User: The target is a DUF4253 domain-containing protein from Sphingomonadaceae, possibly just one domain of it, and the binder is a nanobody.

Target sequence: MRWGNWNACPSPEIHVAALRYWHHRYGAELIGLNGDTINMRASRRPSTKAEALNLARDQFYYCADIVYQGTETLAPLAAGLMDSDWWFFWWD

Starting nanobody: QVQLVESGGGLVQPRGSLRLSCAASGFTSPPIYESWYRQAPGKEREMVSTIRVSTGRPNYSDSVKGRFTISRDNAKNTVYLHMNSLKPEDTAVYYCNAYTGSRMPWGQGTQVTVSS

What is the site like?

Expert: The target's strands present aromatic Trp86, Phe88 and Trp90 alongside polar Thr37 and Asn39. Its loops contribute Asn34, Asp36 and Asp92, and its helices Gln69, Thr71, Pro76 and Asp83. All structures and binding effects here are computed, not measured. Numbering runs sequentially along each chain, with no antibody scheme.

User: The first mutation is S35Q in CDR1, where serine only grazes target Phe88. If built, would this design bind better than its parent, the starting nanobody?

Expert: Most likely, yes, by the predictions. Gln35 rests against target Phe88 and hydrogen-bonds to Asn39, probably because it reaches farther than serine. That apparently outweighs losing a salt bridge from binder Glu44 and hydrogen bonds from binder Met47 and Asn59 to the target's backbone. This design becomes the parent, the best so far, on which further mutations are made.

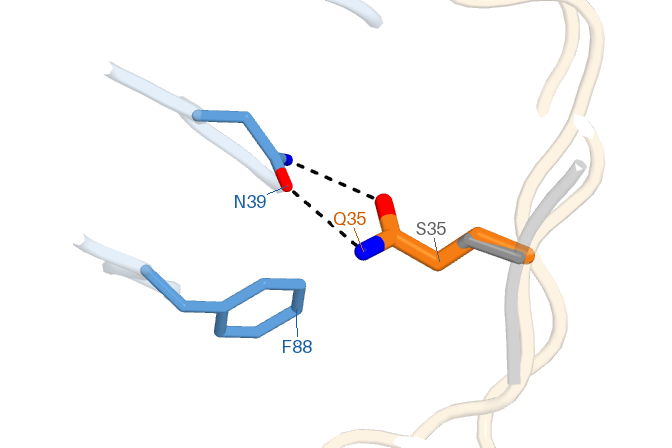
S35Q near target Asn39 and Phe88, with the old side chain gray, the new one orange and target residues blue. In every panel, a dashed line is a polar contact in that particular model; the text goes by what most predictions agree on, which may be fewer bonds.

User: Next come Y33F, R52K and S102N. CDR1's Tyr33 hydrogen-bonds to target Asp36 and touches Thr37, Phe88 and Trp90. CDR2's Arg52 engages target Gln69, Trp90 and Asp92, and CDR3's Ser102 touches target Pro76. True or false: binding changes very little.

Expert: False; predicted binding improves, and all three carry forward. Phe33 gives up target Asp36 but retains the other packing. Lys52 leaves target Trp90 while keeping a hydrogen bond to Gln69 and a salt bridge to Asp92. Asn102 meets target Thr71, and binder Arg45 loses target Trp86. This design alone cannot show which mutation helps.

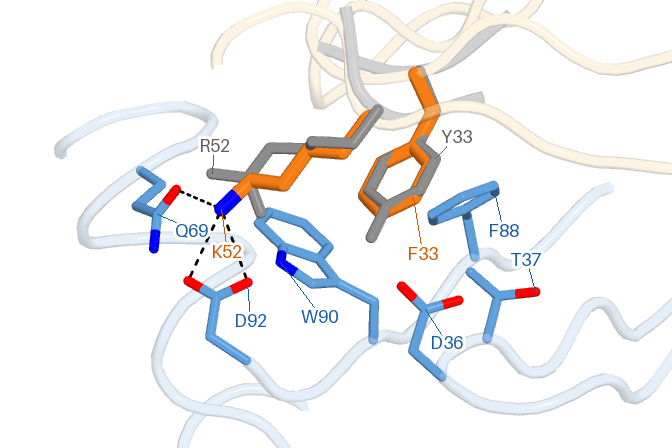
Y33F and R52K with target Asp36, Thr37, Gln69, Phe88, Trp90 and Asp92.

User: Thr50 in CDR2 hydrogen-bonds to target Asn34. Is binding gained or reduced with T50H?

Expert: Greatly reduced in the prediction, so the parent stays. His50 hydrogen-bonds to target Asn34 and Asp36 and touches Thr37, but binder Met47, Arg57 and Asn59 each lose some packing. The larger ring may make its bonds at the cost of displacing its neighbors.

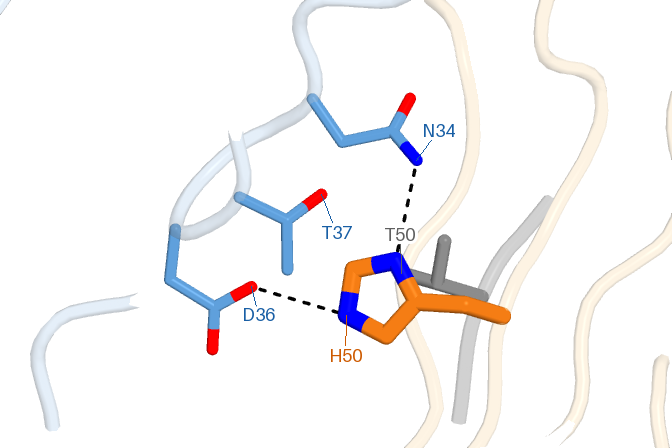
T50H with target Asn34, Asp36 and Thr37.

User: CDR2's Arg57 lies against target Asp36 and forms a salt bridge with it. With R57N, would the complex be more or less stable?

Expert: Much less stable, as modelled. Asn57 finds no lasting contact with the target. Being shorter and neutral, it presumably cannot replace the charge pairing, and Arg57 is kept.

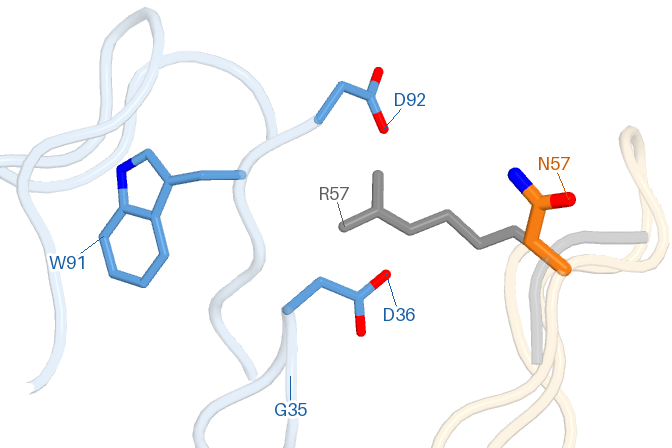
R57N with target Gly35, Asp36, Trp91 and Asp92.

User: F33Y restores the hydroxyl to binder Phe33, which sits against target Thr37, Phe88 and Trp90. Would that design beat the parent?

Expert: Probably not; it is predicted to fall short, so Phe33 stays. Tyr33 regains its hydrogen bond to target Asp36, while binder Arg57 stops packing against that residue. The hydroxyl may compete with arginine for the aspartate, so an added hydrogen bond need not be a net gain.

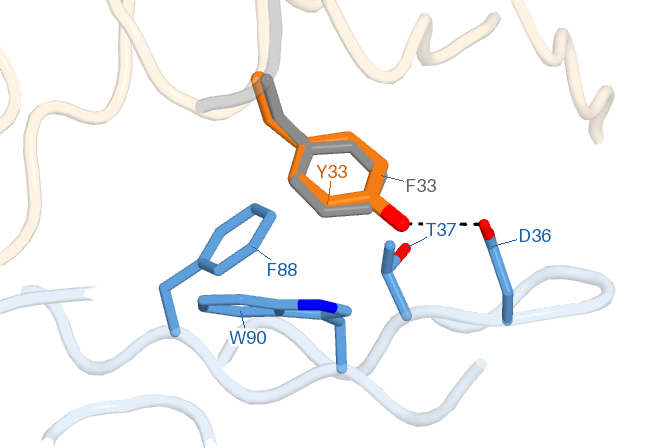
F33Y with target Asp36, Thr37, Phe88 and Trp90.

User: Now I32Y, T50W and Y99F come together. CDR1's Ile32 touches target Trp90, binder Thr50 bonds to target Asn34, and CDR3's Tyr99 rests on target Phe88 and Trp90. True or false: binding stays close to the parent's.

Expert: False; computed binding deteriorates sharply, and none is kept. No reliable binding arrangement emerges, so the new contacts are unknown. Tryptophan could crowd position 50, but the three effects cannot be separated.

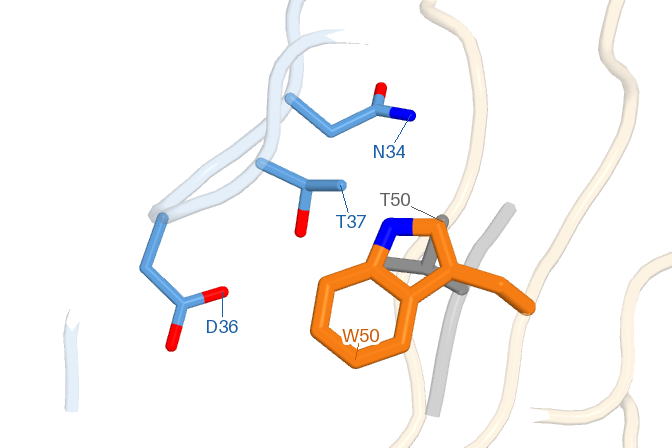
T50W with target Asn34, Asp36 and Thr37.

User: Binder Lys52 hydrogen-bonds to target Gln69 and pairs with the charge of Asp92. Does K52Y gain or reduce binding?

Expert: It reduces predicted binding severely, and Lys52 remains. The nanobody's placement becomes uncertain. A neutral tyrosine cannot form the salt bridge, which is a plausible cause.

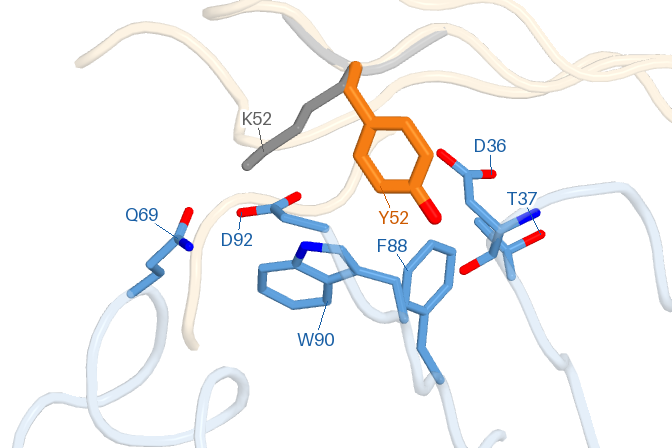
K52Y laid onto the parent's pose, with target Asp36, Thr37, Gln69, Phe88, Trp90 and Asp92.

User: Binder Gln35 bonds to target Asn39 and touches Phe88. If Q35N went in, would the complex be more or less stable?

Expert: Less stable, the predictions say. Asn35 still touches target Phe88 but misses Asn39. Elsewhere, binder Arg45, Met47 and Asn59 recover starting contacts, while Met47 and Met104 lose some packing. One methylene shorter, the amide seems unable to reach its partner, much like the original serine. The parent keeps Gln35.

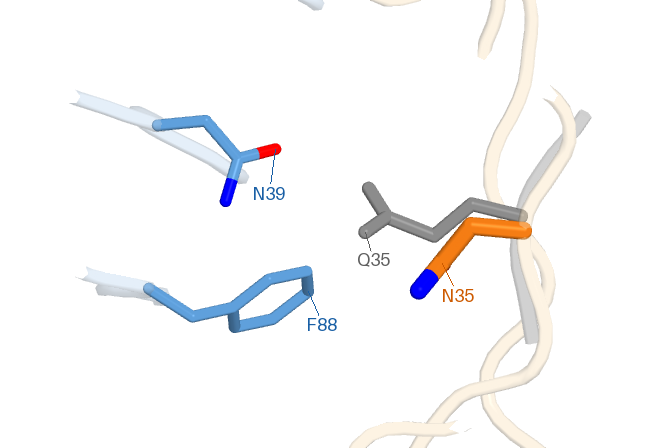
Q35N with target Asn39 and Phe88.

User: T50Q puts a longer polar side chain where binder Thr50 bonds to target Asn34. Assuming it were built, would it outdo the parent?

Expert: Probably not; it is expected to fall far short and is dropped. Gln50 hydrogen-bonds to target Thr37 instead and packs against it. Binder Lys52 loses its bond to target Gln69, and binder Met47 and Arg57 lose packing. Polarity alone seems insufficient when the side chain is too long.

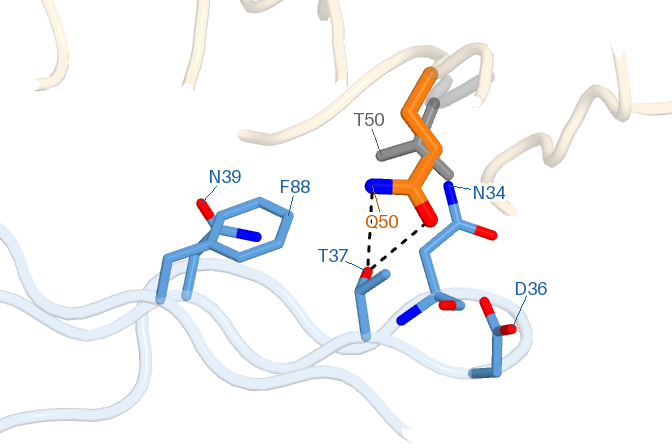
T50Q with target Asn34, Asp36, Thr37, Asn39 and Phe88.

User: Consider F33Y, Q35S and R103G. Binder Phe33 contacts target Thr37, Phe88 and Trp90, binder Gln35 contacts target Asn39 and Phe88, and CDR3's Arg103 just brushes target Asp83. True or false: these make little difference.

Expert: False; modelled binding is far weaker, with no dependable pose, and the parent stands. Two of the mutations restore residues that fare worse in single comparisons, so the cost of R103G, if any, is unknown.

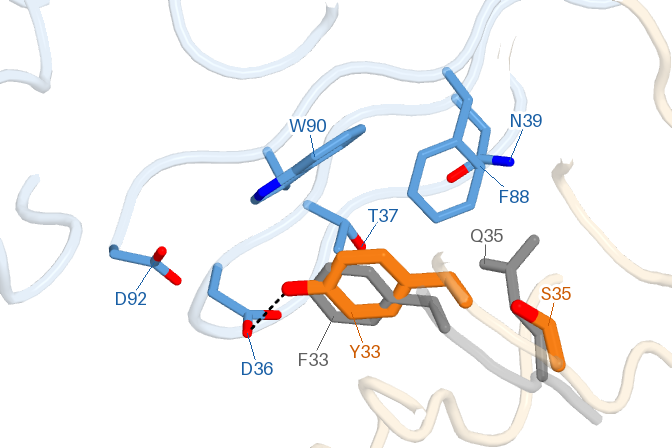
F33Y and Q35S with target Asp36, Thr37, Asn39, Phe88 and Trp90.

User: K52I replaces the binder lysine that bonds to target Gln69 and Asp92. Is binding gained or reduced?

Expert: Reduced by a wide margin, as computed, so it is not adopted. The complex is too uncertain to read contacts from, but a hydrocarbon side chain can supply neither of lysine's polar interactions, which probably matters.

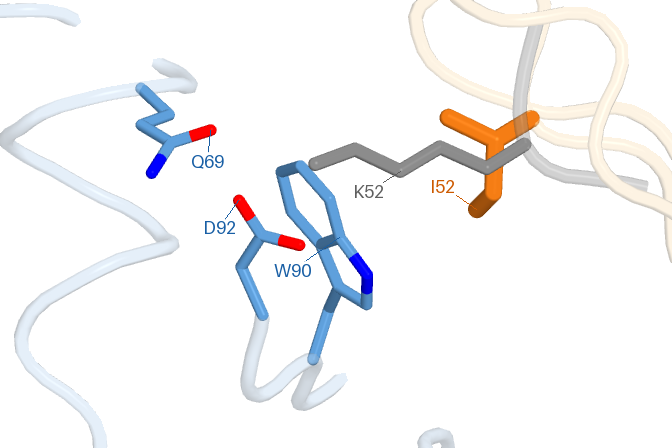
K52I with target Gln69, Trp90 and Asp92.

User: What about F33Y and Q35S with Y99I? All three parent residues touch target Phe88; Phe33 and Tyr99 also meet target Trp90, and Gln35 bonds to target Asn39. Would the complex be more or less stable?

Expert: Far less stable in the prediction, with no trustworthy placement, so the parent is unchanged. Removing the ring at 99 may weaken aromatic packing, although the two reversions could account for the drop themselves.

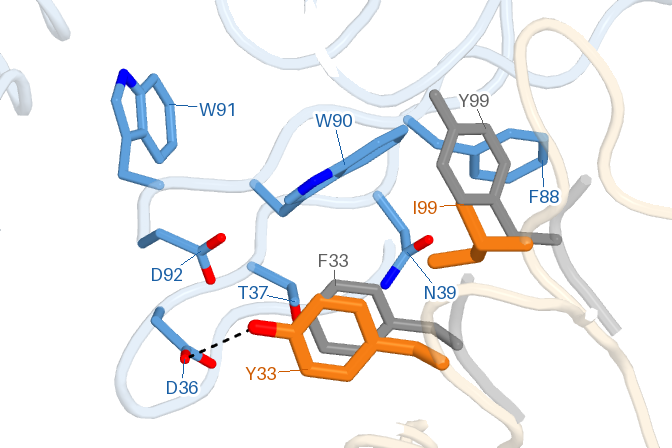
F33Y and Y99I with target Asp36, Thr37, Asn39, Phe88 and Trp90.

User: T50I swaps binder Thr50, the partner of target Asn34, for another branched residue. Would it bind better than the parent?

Expert: Probably not; its predicted binding is much poorer, and Thr50 stays. Ile50 leans on target Thr37 and Phe88 without bonding to Asn34, and binder Met47 loses target Gly32, Leu33 and Asn39. Isoleucine is only modestly larger, which suggests the hydroxyl matters as well as size.

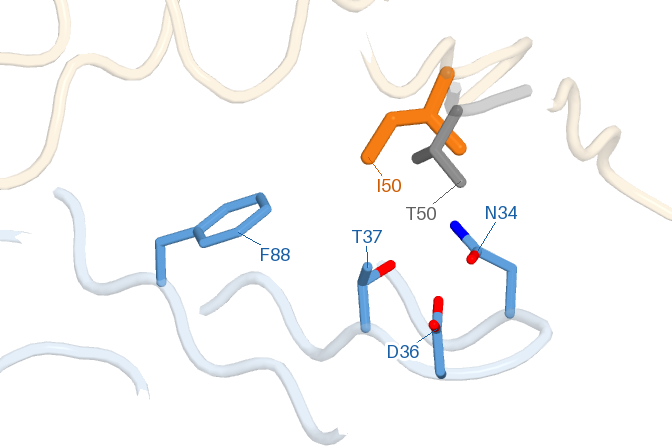
T50I with target Asn34, Asp36, Thr37 and Phe88.

User: T50Y replaces that same threonine, bonded to target Asn34, with a ring bearing a hydroxyl. True or false: binding hardly changes.

Expert: False; it is predicted to deteriorate badly, and the mutation is discarded. No convincing pose appears. Tyrosine is probably too bulky, with its hydroxyl too far out to stand in for threonine's.

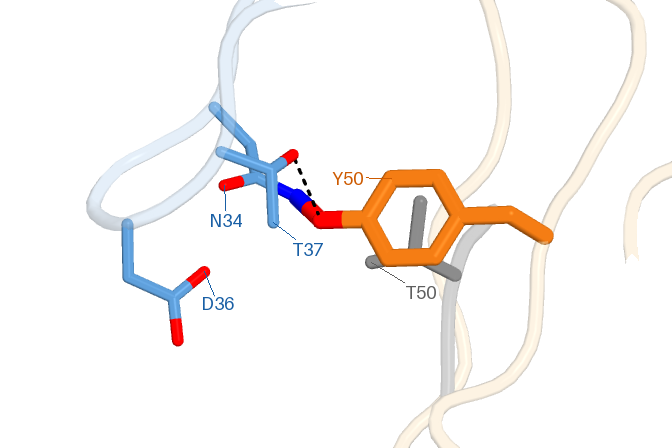
T50Y with target Asn34, Asp36 and Thr37.

User: In CDR3, Tyr99 lies against target Phe88 and Trp90. Is binding gained or reduced with Y99W?

Expert: Gained, according to the predictions, making this the new parent. Trp99 packs against target Phe88 but no longer Trp90. Binder Arg103 settles onto target Asp83, while binder Tyr37 loses packing against target Asn39. The larger ring may seat CDR3 more favorably, but the contacts do not clearly explain the gain.

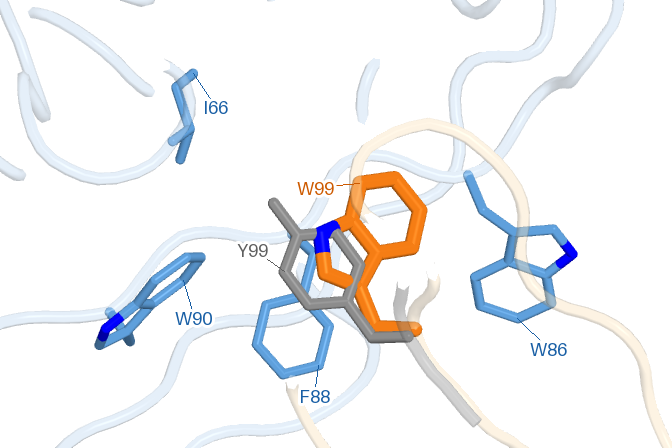
Y99W with target Ile66, Trp86, Phe88 and Trp90.

User: This parent's Lys52 still bonds to target Gln69 and Asp92. Would K52H make the complex more or less stable?

Expert: Much less stable, as modelled, so Lys52 is retained. His52 loses both bonds and merely skims target Trp90. Binder Tyr37 and Trp99 gain packing, while Arg103 loses it. Histidine is shorter and mostly neutral, likely a poor partner for the aspartate.

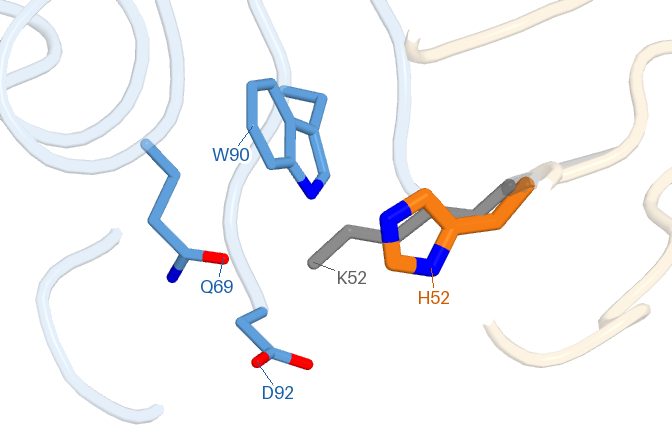
K52H with target Gln69, Trp90 and Asp92.

User: With Trp99 now present, K52I again replaces the lysine that engages target Gln69 and Asp92. Would this design beat the parent?

Expert: Probably not; computed binding falls far short, and the parent holds. The pose is again unresolved. Trp99 apparently cannot make up for the missing charge and hydrogen bond.

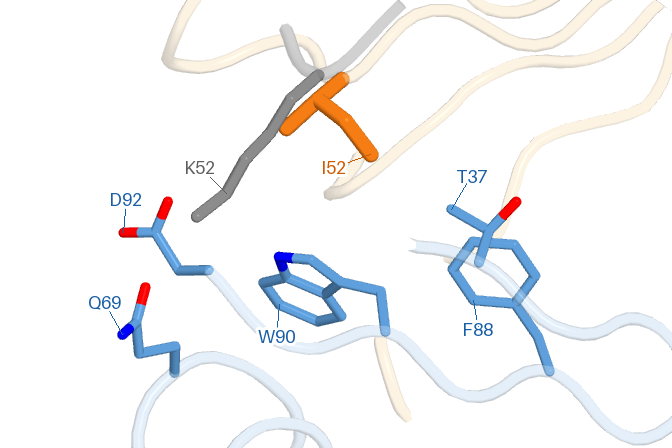
K52I with target Thr37, Gln69, Phe88, Trp90 and Asp92.

User: Which design is best overall?

Expert: The one carrying Y33F, S35Q, R52K, Y99W and S102N. It is predicted to bind far better than the start, with a confidently modelled interface.

Its sequence: QVQLVESGGGLVQPRGSLRLSCAASGFTSPPIFEQWYRQAPGKEREMVSTIKVSTGRPNYSDSVKGRFTISRDNAKNTVYLHMNSLKPEDTAVYYCNAWTGNRMPWGQGTQVTVSS

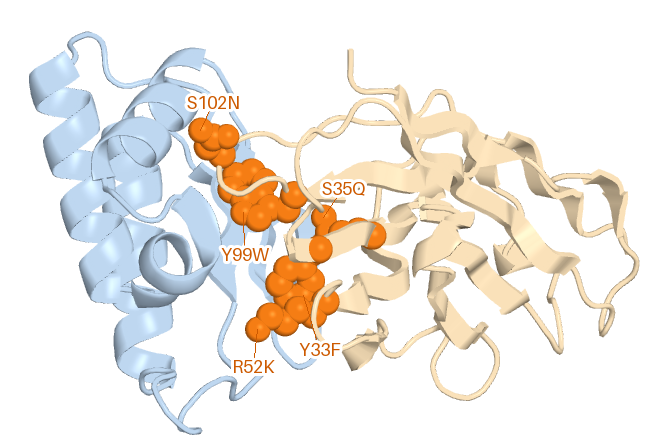
The final complex, with the target pale blue, the binder pale orange and side chains that differ from the start as orange spheres.

User: What does this target want from a binder?

Expert: The predictions favor hydrophobic cover for its aromatic strands, with well-placed polar groups around it. Binder Ile32, Phe33, Trp99, Met104 and Trp106 together cover target Trp86, Phe88 and Trp90. Phenylalanine is preferred to tyrosine at 33, and tryptophan to tyrosine at 99. Position 35 favors glutamine, long enough to bond to target Asn39.

In CDR2, the predictions favor long, positive side chains: lysine or arginine at 52 facing target Asp92, and arginine at 57 facing target Asp36. Position 50 does best with small, polar threonine bonded to target Asn34. Binder Tyr37, Met47, Asn59, Asn102 and Arg103 complete the interface, the last forming a salt bridge with target Asp83, though none is tested alone.

The changes to avoid are removing the charge at 52 or 57, shortening 35, and making 50 larger or nonpolar, even where that offers new contacts.